# Fitting a Minibinder to the Loops of a Frankia FHA Domain

How does a small helical protein grip a surface made largely of polar loops? That was the problem posed by this site on an FHA domain-containing protein from Frankia. Serines, arginines and exposed backbone called for polar partners, while leucines and an isoleucine offered patches to bury. All structures and binding effects here were computed, not measured, and may be mistaken.

The target sequence: MRTRSWAAEVAPDRAYFDRGDDGSAVFPANAASRLIPLTGARSLIGRRSRSLSISPRIDLSLDPEDTGVSRSHAVLDHPPGGPLTVTDLGSSNGTRLGDDLKLLVKGVAVELADGDRLYLGSWTRITFHAR

The 80-residue starting binder: QNLYSVDELKFELYMLFNPILENLGIEDDEDDDGDVSKSTLLKIYNSPKLKKFLKKQGFSDAKYDAFKRMLAMILKKNFQ

Modelled complex:
Amino acid sequence: MRTRSWAAEVAPDRAYFDRGDDGSAVFPANAASRLIPLTGARSLIGRRSRSLSISPRIDLSLDPEDTGVSRSHAVLDHPPGGPLTVTDLGSSNGTRLGDDLKLLVKGVAVELADGDRLYLGSWTRITFHAR
Amino acid sequence: QNLYSVDELKFELYMLFNPILENLGIEDDEDDDGDVSKSTLLKIYNSPKLKKFLKKQGFSDAKYDAFKRMLAMILKKNFQ
Repeated sequence: MRTRSWAAEVAPDRAYFDRGDDGSAVFPANAASRLIPLTGARSLIGRRSRSLSISPRIDLSLDPEDTGVSRSHAVLDHPPGGPLTVTDLGSSNGTRLGDDLKLLVKGVAVELADGDRLYLGSWTRITFHAR
Repeated sequence: QNLYSVDELKFELYMLFNPILENLGIEDDEDDDGDVSKSTLLKIYNSPKLKKFLKKQGFSDAKYDAFKRMLAMILKKNFQ
């Protein structure tokens, strides 16, 4: 059986940052991109909860932290042999897909393709790579 | 009898957190850091509506029992 694997490339995006903020907000100029393999069948996107002792697979509470990302922001479903989908879990600022920044509907799964981009928080872009 | 890991149950808690609040009629009384407060988690744990909601989400009785034990464990660490 050949099973596709996915990775998420997390990086700051200046164009997205510039659209959402004006004034004194600071873009994290020295932040490196991160490539996060998506193992298992499901991955959380968000920020850690100390009270619940939960850290998401894609954790935007790491340096630099994106405080515009909700703790329980979104979930990725990537079962072996199946598609990659994203579902917004009721985030405060929403999850946006593609260059037109289309706002995803809370609770509705959306299939992602190789190279698709999500935008969330104040500056976070996530690009998905099929391997 | 318990076939569920704590990590799997915590994943479910994160997944269902907002739906739980909505369906149980609980306002999220966040702590000073914007995290889940003890008050909110206690309201979830003690809600008479929790079992019905989780069963509606497909939880078996065994999974519900394990989920409640996970919540109790979290609350105990914070309420000693």

A script chose the replacements, and each step was made on the running best. Throughout, replaced residues belong to the binder, and the residues they touch belong to the target.

## The loop around target S51 and L52

We began with L13M, L41N, I74F and N78Q. The binder's L13, L41 and I74 all rested against target L52, while N78 grazed S51. With these in place, the binder appeared to underperform the running best by a wide predicted margin. M13, N41 and F74 still reached L52, and Q78 met S51, but the pose shifted and binder Y14 lost its hold on S49. The new side chains may have fitted only by displacing the binder.

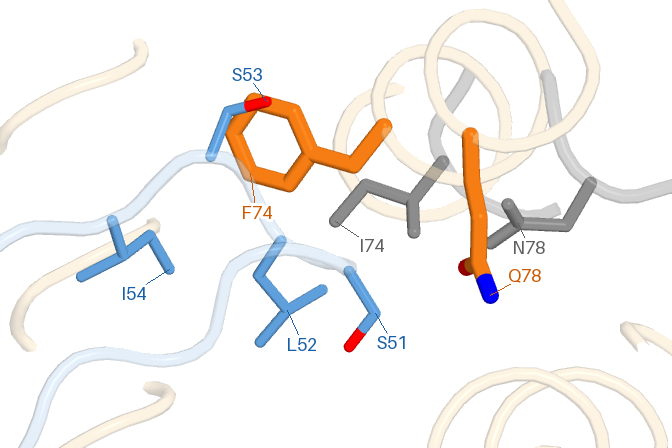
I74F and N78Q beside target S51, L52, S53 and I54, with old side chains gray, new ones orange and target residues blue. Throughout, dashed lines are the polar contacts of just the one model drawn; the description keeps to bonds found in a majority of the models.

Step two combined L13A, D31E and L41Y. Both leucines had touched L52, and D31 had no steady partner. Carrying these, the binder was improved in predicted binding, and it became the running best. Y41, on helix 2, covered S51 and L52 and hydrogen-bonded to S51, while A13 only brushed L52 and E31 stayed free. Tyrosine plausibly suited this mixed polar and greasy spot, though its contribution was not isolated.

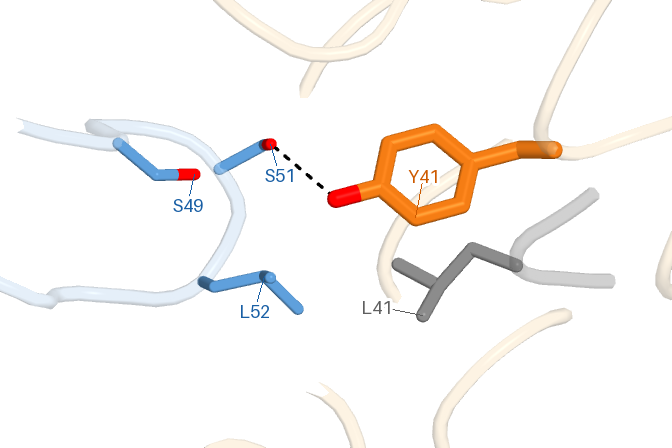
L41Y beside target S49, S51 and L52.

## Helix 1 and its neighbors

Next came N18L, E22R and Y41W. N18 had hydrogen-bonded to the backbone of S72, L89 and G90, E22 had paired with K106, and Y41 had held S51 and L52. The forecast on the target: probable large impairment. W41 preserved the tyrosine's contacts, and R22 traded the salt bridge for a bond to the G90 backbone. L18 merely leaned on G90, so a likely cost was backbone left without its polar partner.

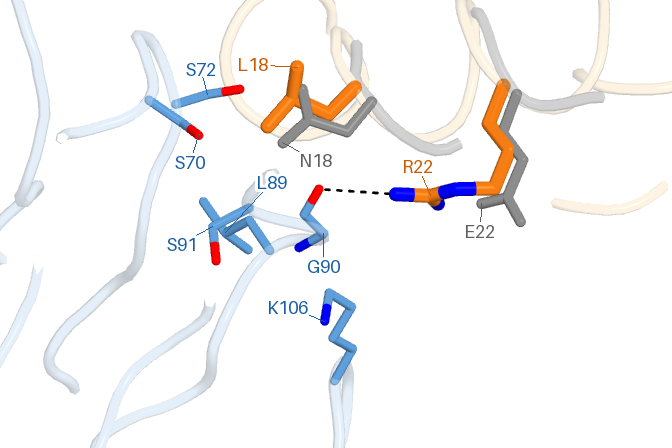
N18L and E22R near target S72, L89, G90 and K106.

Step four brought F11Y, F17L, E22F and D28E. F11 had lain against L44 and I54, F17 had grazed R71 and S72, and E22 and D28 had formed salt bridges with K106 and R71, respectively. With these in place, the binder was predicted to outbind the running best, and all four were carried forward. Y11 and E28 kept their predecessors' contacts, L17 settled against R71, and binder Y14 gained a bond to the R47 backbone. Better seating of helix 1 may explain the gain. F22 had no steady partner, so the K106 bridge seemed dispensable.

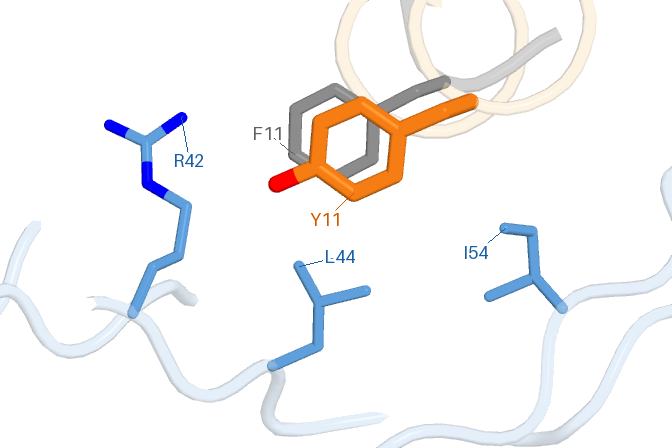
F11Y beside target R42, L44 and I54.

## Around target R71 and the serine-rich loop

Then came L17F, E28I and Y41L, at positions that had supplied packing against R71, a salt bridge to it, and the grip on S51 and L52. Carrying these, the binder was severely impaired in predicted binding. F17 and I28 found no steady partners, and L41 scarcely reached L52. Loosening two parts of the interface at once probably accounted for the drop.

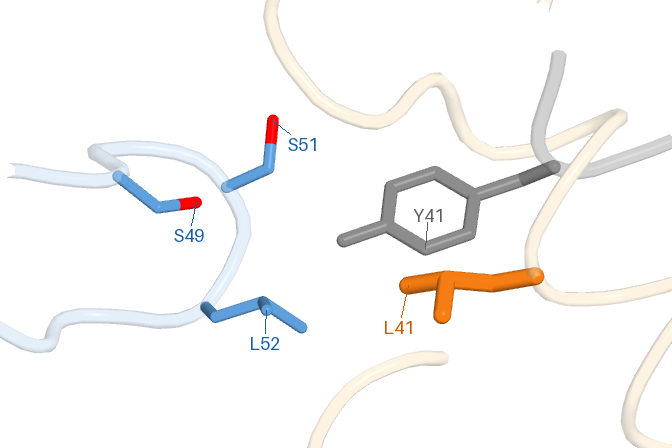
Y41L beside target S49, S51 and L52.

Step six made E28A, D32Q and D35S in the binder's acidic loop. E28 had paired with R71, D32 had brushed R50, and D35 had hydrogen-bonded to S49, S51 and the backbone of R50 and S51. The modelled result: probable heavy impairment. A28 only grazed R71, and Q32 and S35 made no lasting contact. A carboxylate can accept several hydrogen bonds at once, a job serine was probably ill-equipped to inherit.

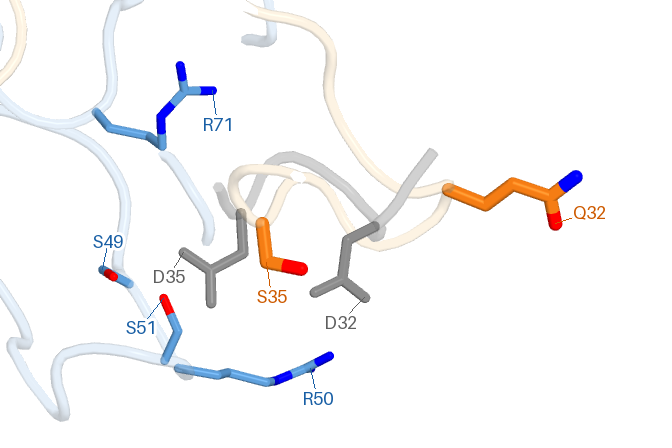
D35S and D32Q near target S49, R50, S51 and R71.

## The pocket between target L44 and R71

Step seven tried K10F, Y14W, L21R and D35Y. K10 had touched L52 and bonded to S53, L21 had grazed R71, and D35 had held the serine-rich loop. Y14 had nestled among L44, S49, L52, I54, R71 and S72, bonding to the backbone of R47 and R71. With these in place, the binder was predicted to fall far short of the running best. No reliable pose emerged, so crowding by the larger rings remained only a guess.

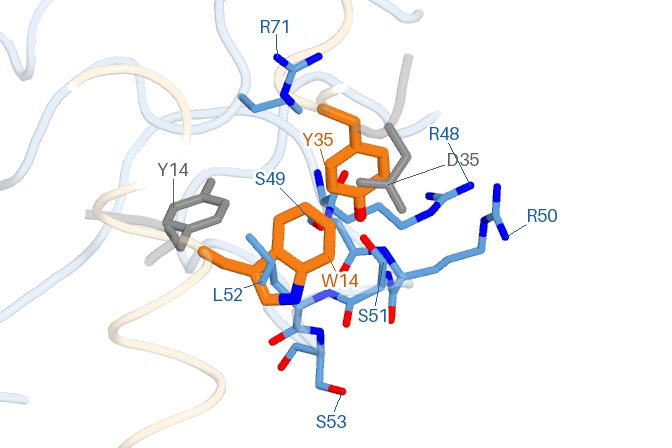
Y14W and D35Y, laid onto the earlier design's pose, near target S49, R50, S51, L52 and R71.

K10L, Y14H and D33Q followed, changing the partner of S53, the pocket tyrosine and an aspartate that skimmed R50. Carrying these, the binder was greatly weakened in predicted binding. Again the model could not place it with confidence, leaving no contacts to explain the result.

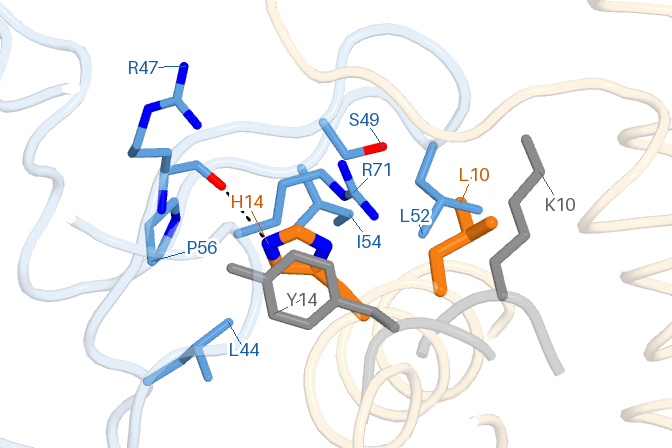
Y14H and K10L near target L44, R47, L52, I54 and R71.

## The flanks of the pocket

Step nine combined Y11I, N18E, Y41F and N78L. Y11 had covered L44 and I54, N18 had bonded to the backbone of S72, L89 and G90, and both Y41 and N78 had touched S51. The prediction: probable major impairment. I11 hardly reached its partners, and E18 turned toward S70, R71 and S72. F41 and L78 still touched S51, but the tyrosine's hydrogen bond was gone. Glutamate lacks asparagine's side-chain donor, which may explain its departure from L89 and G90.

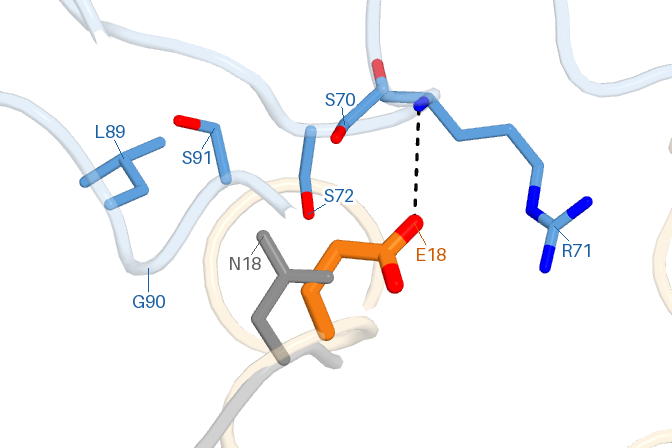
N18E among target S70, R71, S72, L89 and G90.

Next were K10Q, L17F and V36E. K10 had engaged L52 and S53, while L17 and V36 had both leaned on R71. With these in place, the binder appeared in the model to trail the running best badly. E36 gained a salt bridge to R71 and a bond to S49, but binder D35 let go of S49, Q10 missed S53, and F17 only skimmed R71 and S72. The new acid may have competed with its neighbor D35.

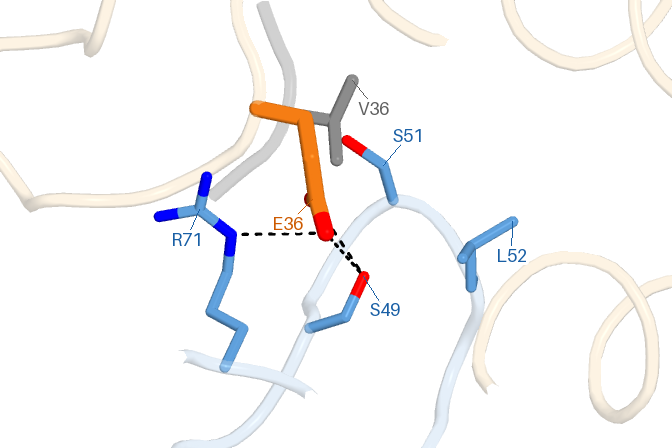
V36E near target S49, S51, L52 and R71.

Step eleven introduced Y14M, L17I and N78I, where the old residues had filled the pocket, pressed on R71 and touched S51, respectively. Carrying these, the binder was much poorer in predicted binding. M14 reached the greasy walls but lost the bonds to the R47 and R71 backbone. I17 made only glancing contact, and I78 nothing steady. Hydrophobic filling alone seemed insufficient here.

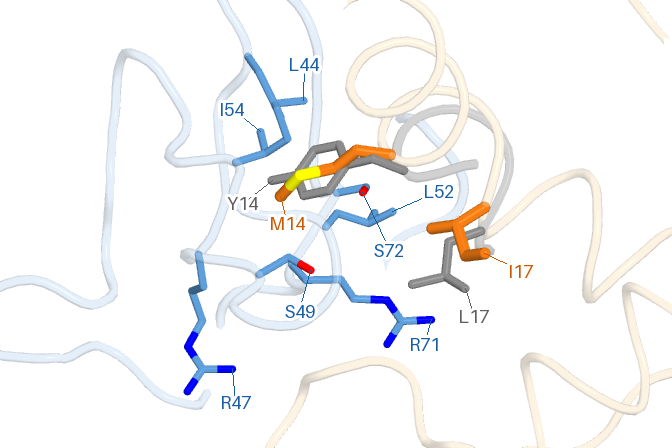
Y14M and L17I near target L44, R47, L52, I54, R71 and S72.

Step twelve made Y14H, N18T, L21V and N78G. Besides the pocket tyrosine and the backbone-binding asparagine, these changed a light contact with R71 and packing on S51. The computed verdict: probable steep impairment. H14 did bond to the R47 and R71 backbone, but T18 bonded only to S72, and V21 and G78 had no steady partners. Satisfying the pocket's backbone apparently could not offset a smaller ring and losses nearby.

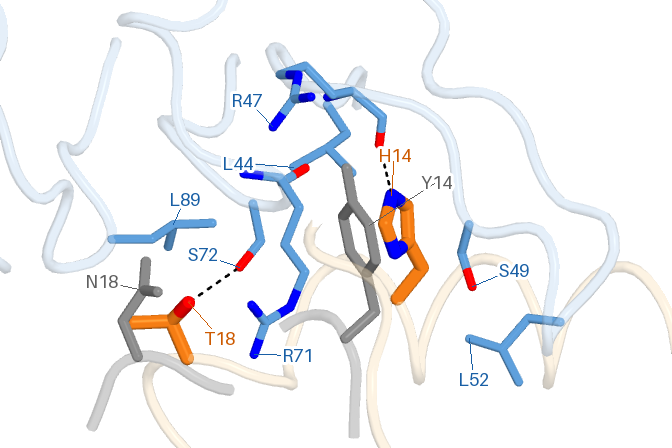
Y14H and N18T near target L44, R47, R71, S72 and L89.

## The strand face and adjoining loops

Then came M15L, L21M and Y41W. M15 had spanned L44, V75 and L89, L21 had grazed R71, and Y41 had held S51 and L52. With these in place, the binder was expected to underperform the running best substantially. L15 reached only L44, M21 had no steady contact, and W41 still bonded to S51 but no longer lay against it. Methionine's long, flexible chain may have bridged a patch that branched leucine could not.

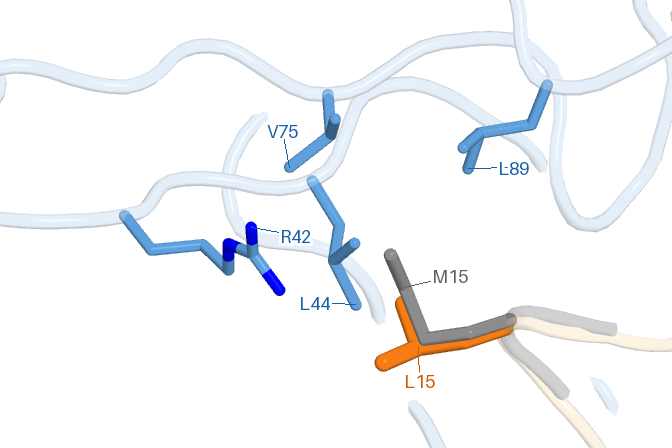
M15L beside target R42, L44, V75 and L89.

Step fourteen combined Y11F, Y14K and V36L. Both tyrosines had contacted L44 and I54, with Y14 reaching into the pocket, and V36 had rested on R71. Carrying these, the binder was sharply impaired in predicted binding. L36 added contact with L52, but F11 only brushed R42. K14 kept L44 and I54 while losing the bonds to R47 and R71. A flexible cation was probably a poor substitute for a ring in this arginine-rich neighborhood.

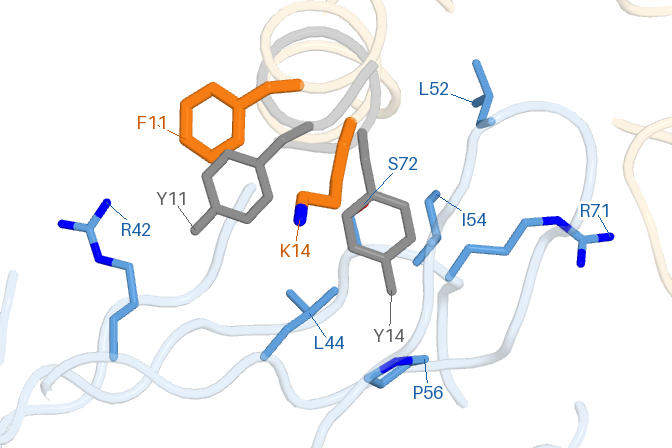
Y14K and Y11F near target R42, L44, L52, I54 and R71.

L17I, N18S, E28D and G34N came next. L17 and E28 had engaged R71, N18 had bonded to the backbone of S72, L89 and G90, and G34 had skimmed R47 and R71. The predicted effect: probable large impairment. D28 kept the salt bridge, and N34 touched R47 and bonded to R71 through its own backbone. However, I17 left R71 and S18 bonded only to S72. Like threonine, serine seemed too short to do asparagine's job.

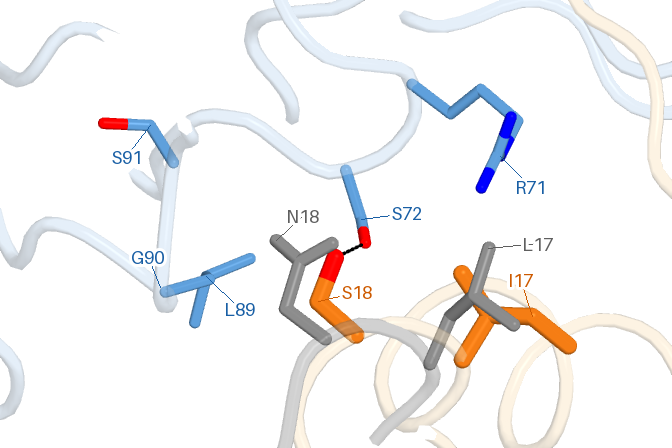
N18S and L17I near target R71, S72, L89 and G90.

Step sixteen made Y14F, P19T and D32Y. Y14 had occupied the pocket, while P19 and D32 had lightly touched L89 and R50, respectively. With these in place, the binder appeared to underperform the running best, though the predicted loss was more moderate. T19 still grazed L89, and Y32 had no steady partner. F14 kept all the tyrosine's packing but lost its bonds to the R47 and R71 backbone. That suggested a useful role for the hydroxyl, although Y14F was never tested alone.

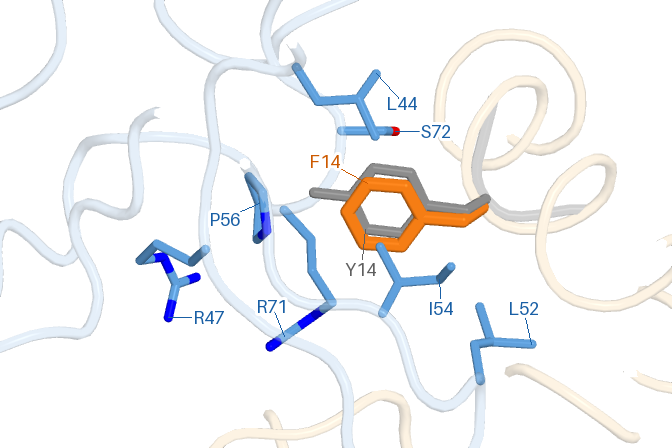
Y14F among target L44, R47, L52, I54, R71 and S72.

## What this target wants

The best design overall came from step four and carried F11Y, L13A, F17L, E22F, D28E, D31E and L41Y. It was predicted to bind far better than the start, with a confidently modelled interface.

Its sequence: QNLYSVDELKYEAYMLLNPILFNLGIEEDEEDDGDVSKSTYLKIYNSPKLKKFLKKQGFSDAKYDAFKRMLAMILKKNFQ

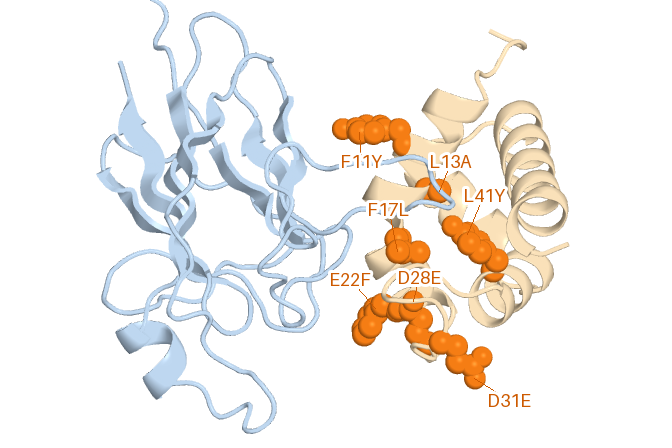
The whole final complex, with the target pale blue, the binder pale orange and side chains that differ from the start as orange spheres.

Because replacements always came in groups, each preference is an inference. On binder helix 1, the predictions favored tyrosine at 14, with a ring for the pocket and a hydroxyl for the target backbone, and asparagine at 18 for the backbone of S72, L89 and G90. Around these, they favored K10 for target L52 and S53, Y11 for L44 and I54, a small residue at 13, M15 across L44, V75 and L89, and L17 against R71.

Beyond that helix, they favored an acid at binder position 28 and valine at 36 for target R71, aspartate at 35 for the serine-rich loop, and Y41 and N78 beside S51. They disfavored replacing Y14 or N18, removing the acids at 28 and 35, adding an acid at 36, and putting phenylalanine or isoleucine at 17. Above all, they favored keeping polar partners for the target's exposed backbone, since new contacts elsewhere repeatedly failed to make up for their loss.